# A minibinder for the bacteriophage CI repressor from Paracoccaceae

Target sequence: MDMDADQIVDALKGHFNVDSDIELARALKIDKRTVSAWRSRKRVPQRFIGMLTGQSSHPHAVGPVYWHNQEKAAFCLALFRYARAYTSEFNEKGFNEALKVLDHANDDFWALMRRAQSDIGKLEGGNSTSAALSMLIHDDIENSAAINEQSHRIMRENRPSITWSDGTTTDAKGRPLSSS

Starting binder: MSKFKSFFAKFRGVDPDDLKITVKGFRKAYKKRKKKKSNPEVEEKFQAFLDFLELVVDILNES

Co-folded model of the target and the binder:
Amino acid sequence: MDMDADQIVDALKGHFNVDSDIELARALKIDKRTVSAWRSRKRVPQRFIGMLTGQSSHPHAVGPVYWHNQEKAAFCLALFRYARAYTSEFNEKGFNEALKVLDHANDDFWALMRRAQSDIGKLEGGNSTSAALSMLIHDDIENSAAINEQSHRIMRENRPSITWSDGTTTDAKGRPLSSS
Amino acid sequence: MSKFKSFFAKFRGVDPDDLKITVKGFRKAYKKRKKKKSNPEVEEKFQAFLDFLELVVDILNES
Repeated sequence: MDMDADQIVDALKGHFNVDSDIELARALKIDKRTVSAWRSRKRVPQRFIGMLTGQSSHPHAVGPVYWHNQEKAAFCLALFRYARAYTSEFNEKGFNEALKVLDHANDDFWALMRRAQSDIGKLEGGNSTSAALSMLIHDDIENSAAINEQSHRIMRENRPSITWSDGTTTDAKGRPLSSS
Repeated sequence: MSKFKSFFAKFRGVDPDDLKITVKGFRKAYKKRKKKKSNPEVEEKFQAFLDFLELVVDILNES
């Protein structure tokens, strides 16, 4: 028997012992409008359904179980930097072309994600998360060459490497690391 | 299915409705900041990125 979105939200409220959707959103550390959207769209993401059943999130999921406002903004900024490192076209075609040149696409993205969280966090002391994101994207565009070089460096330095007994360093597939 | 959609399938734990709310907040903050004249090239690239974020939200909603 499949539960609809309203039944799932009510079950989650029971699971977290809260009486309202607002309290549920607080317990899940998400925006209250997100719970409302689940009801109106009649769909609850699998990771929250998994809380009720004890099942893990999708096996390929790489994000945290709960996304705070900072993490959501960091995803947007990381995506902006990731796509700009390899393409000027912000569309499916441009992003597909970027993915052709990336051996470590997932690890590279998470490296940029961690940096984006740090950058946003530095600005949140005096700004909303949305304002911080806007400021950073604007500044990134104005400093495009420097930020692109930074993004390439962060991704490259954060890739896994193996140091062999003869002192050589390779990637996980045994290929020599690039000097550039 | 394109590499674009396959890549974002790895982020199915990300709630697309949360991203949509974030994108709307981001558009609002950007409009406030745009009160002063800005470089037209910067504005064009900023708008292209906002459109791209809406596309990403749409892809995540399909999963």

All structures and binding effects described here are computed predictions, not laboratory measurements.

## Binder helix 1, the loop and position 22

Q: Do F to M at position 7 and T to R at position 22 leave binding intact? Binder F7, in helix 1, rests against target F95, L99, A105 and F109; T22, in helix 2, touches target K72.

A: No, they impair predicted binding. The candidate has no reliable bound structure, so neither substitution can be singled out. The starting binder remains the parent sequence, on which candidates are built.

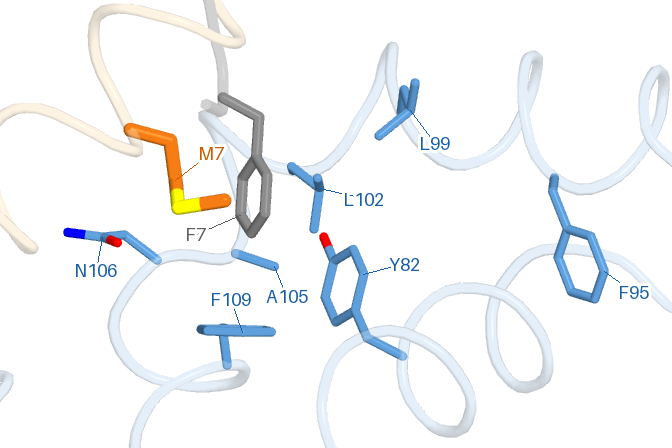
F to M at position 7 near target F95, L99 and F109, with the old side chain gray, the new one orange and target residues blue. In every panel, a dashed line is a polar contact in that particular model; the discussion ignores those that don't recur across predictions.

Q: How do F to L at position 11 and T to A at position 22 affect binding strength? Binder loop residue F11 nestles among target V62, F75, F109 and W110, while T22 meets target K72.

A: Predicted binding strength decreases, and the parent sequence stays. The new contacts are uncertain. Leucine may underfill this aromatic pocket, but the alanine could also be responsible.

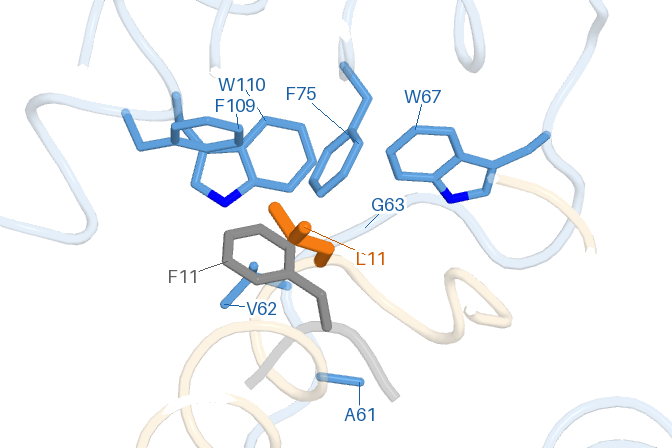
F to L at position 11, with target V62, F75, F109 and W110.

Q: Would a candidate with F to N at position 4 bind better or worse than the parent sequence? Binder F4, in helix 1, touches target E92 and F95 and makes a backbone hydrogen bond to N96.

A: Better; predicted binding improves, and N4 is carried forward. It touches target L99. Binder F7 and F8 leave target F95, while F7 gains target L102 and a backbone hydrogen bond to D103. Removing the bulky ring may let helix 1 settle differently.

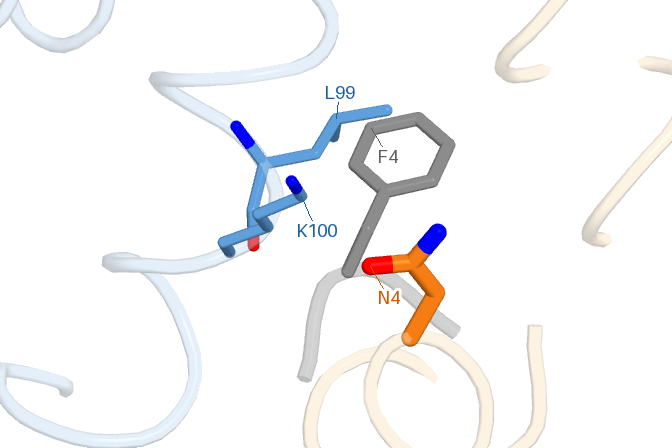
F to N at position 4, with target L99 and K100.

## Along the binder's helices

Q: Do F to Y at position 49 and L to A at position 53 strengthen the binder's hold? In helix 3, F49 contacts target F80, F95 and I137, and L53 contacts target C76.

A: No, modelled binding gets weaker, and the pair is dropped. No dependable structure emerges. Alanine may leave a gap beside target C76, although its effect is not isolated.

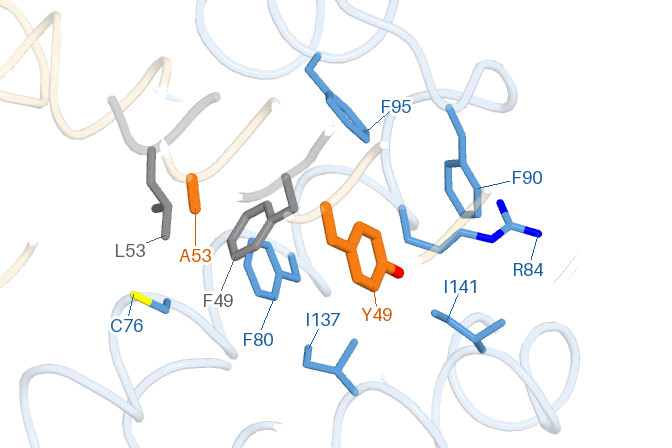
F to Y at position 49 and L to A at position 53, with target C76, F80, F95 and I137.

Q: Do D to S at position 17 and A to P at position 29 reduce affinity? In binder helix 2, D17 forms salt bridges with target R41 and R43, and A29 touches target S130.

A: Yes, predicted affinity falls sharply, so neither is kept. The binder's placement is unresolved. Serine lacks the charge that complements the arginines, and proline can disrupt a helix; either could account for the loss.

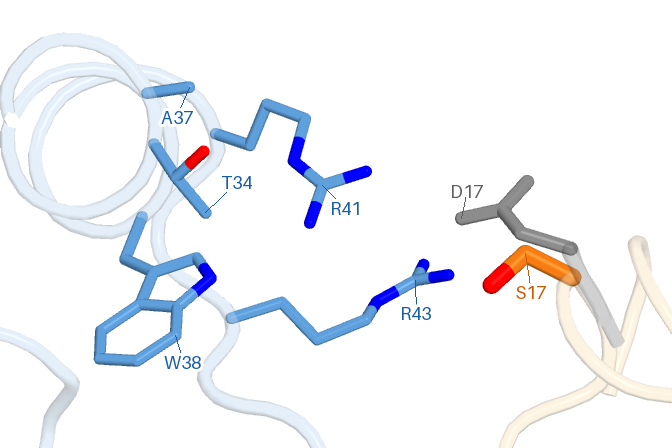
D to S at position 17, with target A37, R41 and R43.

Q: What do S to R at position 6 and G to T at position 25 do to the bound state? Binder S6, in helix 1, only grazes target D103, as G25, in helix 2, does target S130.

A: The modelled bound state is strongly destabilised, and the parent sequence stands. There are no trustworthy contacts to explain why, though the larger side chains might crowd the interface.

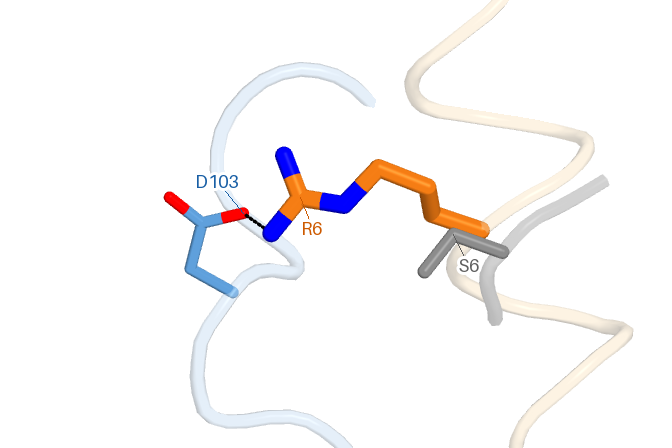
S to R at position 6, with target D103.

Q: Does F to H at position 26 leave binding intact? Binder F26, in helix 2, lies against target L133, S134 and I137.

A: No, it severely impairs predicted binding, so F26 stays. The candidate cannot be placed reliably, but the smaller, more polar histidine probably suits this largely hydrophobic patch poorly.

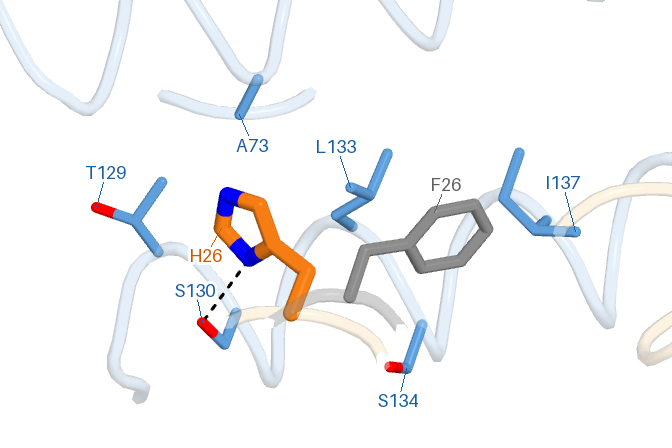
F to H at position 26, with target L133, S134 and I137.

## Binder helix 3 and positions 14 and 21

Q: What is the impact of K to E at position 45 and D to N at position 51 on binding strength? In binder helix 3, K45 touches target F90 and I141, while D51 has no lasting target contact.

A: Computed binding strength increases, and both join the parent sequence. E45 keeps those neighbours, adds target F95 and forms a salt bridge with R84. Binder N51 meets target E92. Each substitution plausibly removes a repulsion between like charges, but their contributions cannot be separated.

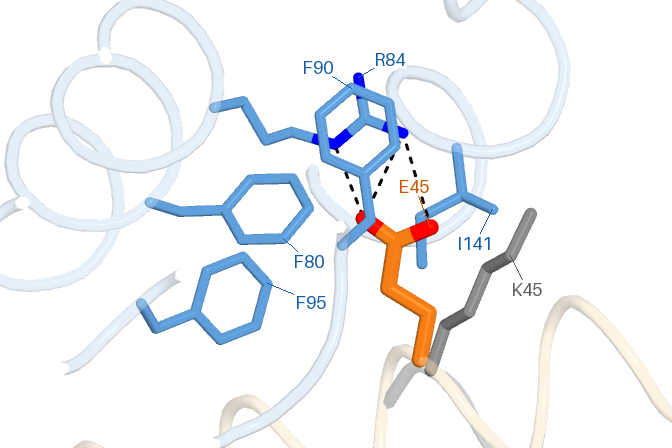
K to E at position 45, with target R84, F90, F95 and I141.

Q: Does a candidate with F to L at position 46 and A to Y at position 48 bind better or worse than the parent sequence? In binder helix 3, F46 touches target S134 and I137, and A48 sits against target N91, E92 and F95.

A: Much worse; predicted binding drops steeply, and both are discarded. No convincing complex emerges. Tyrosine may be too large for alanine's space, and leucine may cover less surface than phenylalanine.

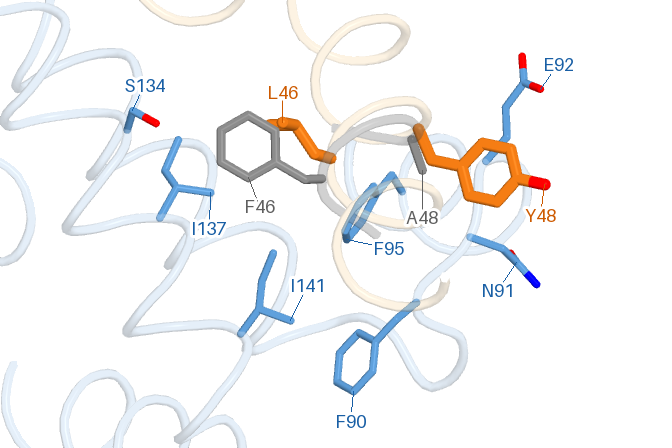
A to Y at position 48 and F to L at position 46, with target N91, E92, F95, S134 and I137.

Q: Do V to L at position 14 and F to Y at position 49 tighten the binder's grip? Loop residue V14 touches target W67 and F75, with a backbone hydrogen bond to R47. Binder F49 contacts target F80, F95 and I137.

A: Yes, predicted binding strengthens, and both are carried forward. L14 adds target K72 but loses the bond to R47. Y49 keeps its packing, adds target L79 and hydrogen-bonds to the backbone of C76 and F80. Either gain could matter. Tyrosine's acceptance here suggests that alanine at position 53 was the liability in the earlier pairing.

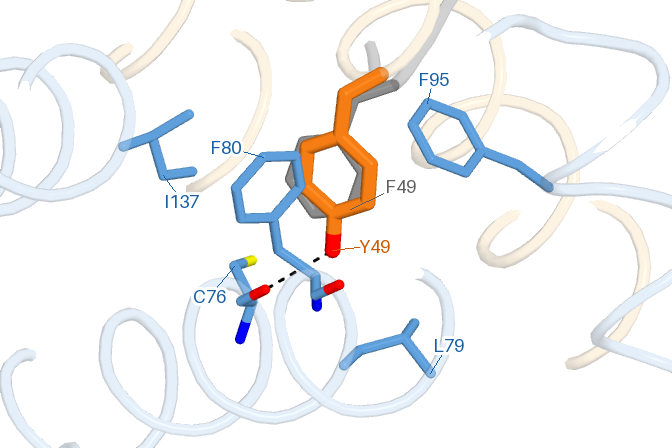
F to Y at position 49, with target C76, L79, F80, F95 and I137.

Q: Does E to N at position 45 reduce affinity? Binder E45 pairs with target R84 and lies against F90, F95 and I141.

A: Yes, it reduces predicted affinity, so E45 stays. N45 still touches target F90 and I141 but loses F95 and the salt bridge. The missing charge may contribute, though contacts also shift elsewhere, with binder F7 leaving target F109.

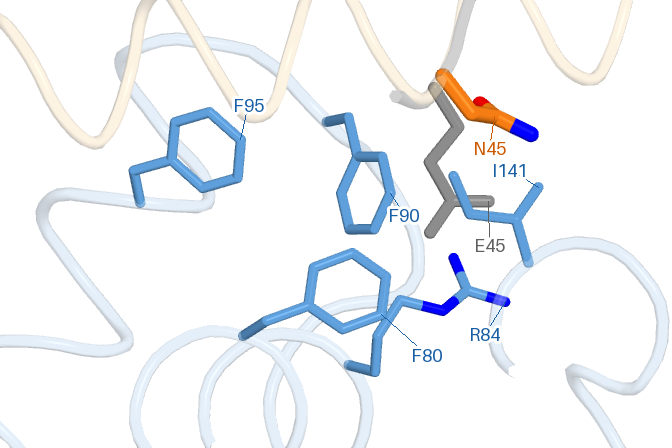
E to N at position 45, with target R84, F90, F95 and I141.

Q: How do A to I at position 48 and F to W at position 52 affect the bound state? Binder A48 meets target N91, E92 and F95; F52, a helical turn away, meets target L79, F95, N96 and L99.

A: The computed bound state is greatly destabilised, and neither is kept. I48 touches only target N91. W52 retains its hydrophobic partners and hydrogen-bonds to target N96, but binder G13 loses its backbone bond to target R47. The added bulk may push the binder out of position.

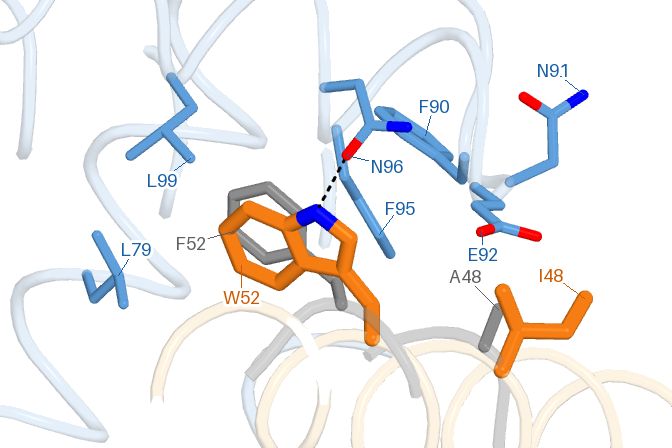
F to W at position 52 and A to I at position 48, with target L79, N91, F95 and N96.

Q: Does binding survive I to E at position 21 and E to A at position 45? Binder I21, in helix 2, touches target D31, R33 and T34, while E45 pairs with target R84.

A: Yes, predicted binding is essentially untouched, and the parent sequence is retained. E21 makes no persistent contact, and A45 keeps only target F90 and I141. Either the salt bridge is dispensable or E21 offsets its loss in a way the contacts do not reveal.

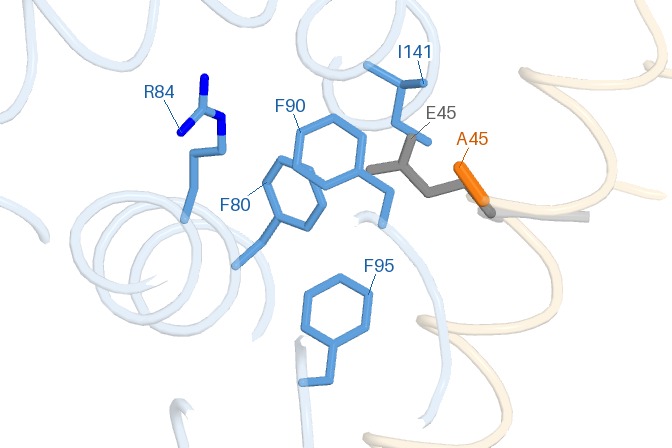
E to A at position 45, with target R84, F90 and I141.

Q: What happens to binding strength with E to L at position 45 and F to L at position 46? Binder E45 pairs with target R84, and F46 spans target S134, I137, H138 and I141.

A: Predicted binding strength decreases, so the pair is set aside. L45 preserves the packing without the salt bridge, and L46 loses target S134 and H138. Since the previous candidate tolerates losing that bridge, the smaller side chain at position 46 is a plausible cause.

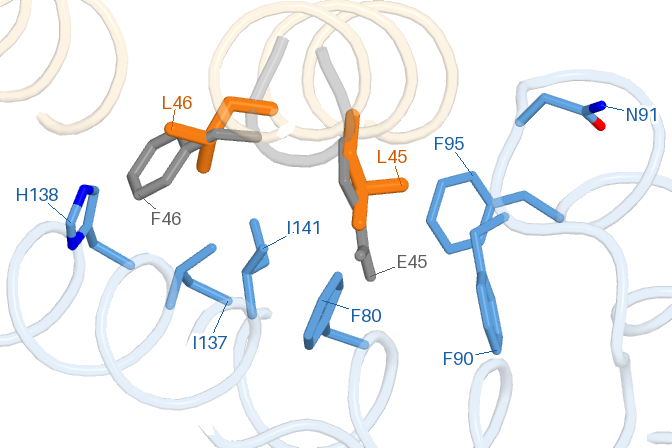
E to L at position 45 and F to L at position 46, with target F90, I137, H138 and I141.

## Binder helix 2 and the loop

Q: Would a candidate with T to I at position 22 and F to W at position 26 hold the target more or less tightly than the parent sequence? Binder T22 touches target K72, and F26 covers target L133, S134 and I137.

A: It is predicted to bind far less tightly, and the parent sequence stays. Both positions keep their partners, so local contacts do not explain the drop. Binder G13, D18 and I21 lose contacts, suggesting that larger side chains may displace helix 2 and the loop.

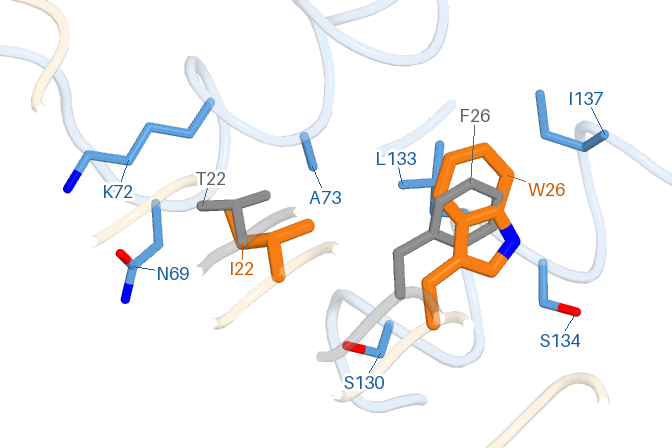
F to W at position 26 and T to I at position 22, with target K72, L133, S134 and I137.

Q: Do R to Y at position 12 and I to E at position 21 strengthen the binder's hold? Loop residue R12 touches and hydrogen-bonds to target H58; binder I21 contacts target D31, R33 and T34.

A: Yes, modelled binding strengthens, and both are kept. Y12 lies among target R47, F48, M51, H58 and A61, with a backbone hydrogen bond to R47 and a hydrogen bond to the backbone of P59. Binder D15 and D17 gain salt bridges to target R41 and R43, respectively. E21 again has no stable partner, so tyrosine's broad ring and hydroxyl seem the likelier source of the gain, though Y12 is not tested alone.

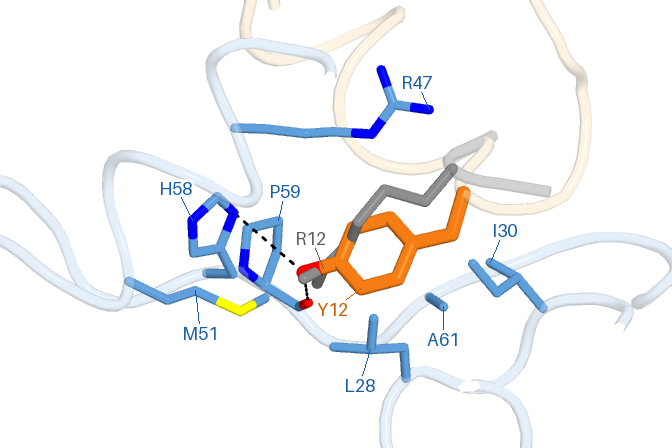
R to Y at position 12, with target R47, M51, H58, P59 and A61.

## The whole interface

This last candidate is the best overall and is predicted to bind far better than the starting binder. It carries N4, Y12, L14, E21, E45, Y49 and N51.

Final sequence: MSKNKSFFAKFYGLDPDDLKETVKGFRKAYKKRKKKKSNPEVEEEFQAYLNFLELVVDILNES

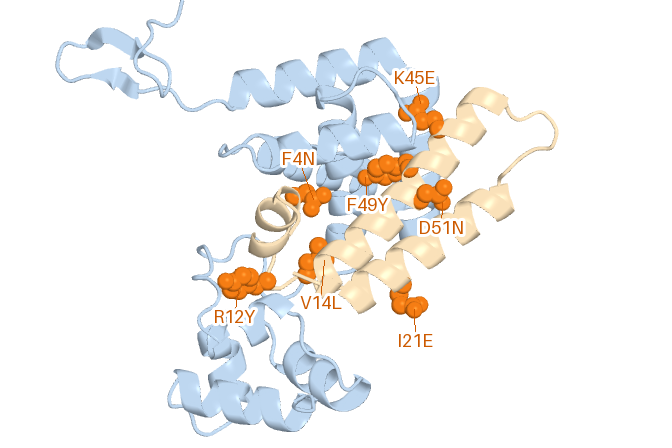
The final complex, with the target pale blue, the binder pale orange and side chains that differ from the start as orange spheres.

The predictions favor a closely fitted, largely aromatic interface. Binder F7, F8, F11 and L14 cover the hydrophobic surface around target F75 and F109. Binder F26 and F46 lie along the target helix bearing I137, while Y49 and F52 meet target F95. The case for phenylalanine is clearest at position 26. Tyrosine appears suited to positions 12 and 49, where it can both pack and bond to the target's backbone.

Around this core, the predictions favor asparagine over phenylalanine at binder position 4, acidic residues at 15 and 17 facing target arginines, and neutral N51 beside target E92. Glutamate suits position 45, although its salt bridge may not be essential.

They argue against histidine at binder position 26. On the less direct evidence of paired substitutions, they also discourage extra bulk at 6, 22, 25, 26, 48 and 52, smaller side chains at 11, 46 and 53, and proline at 29.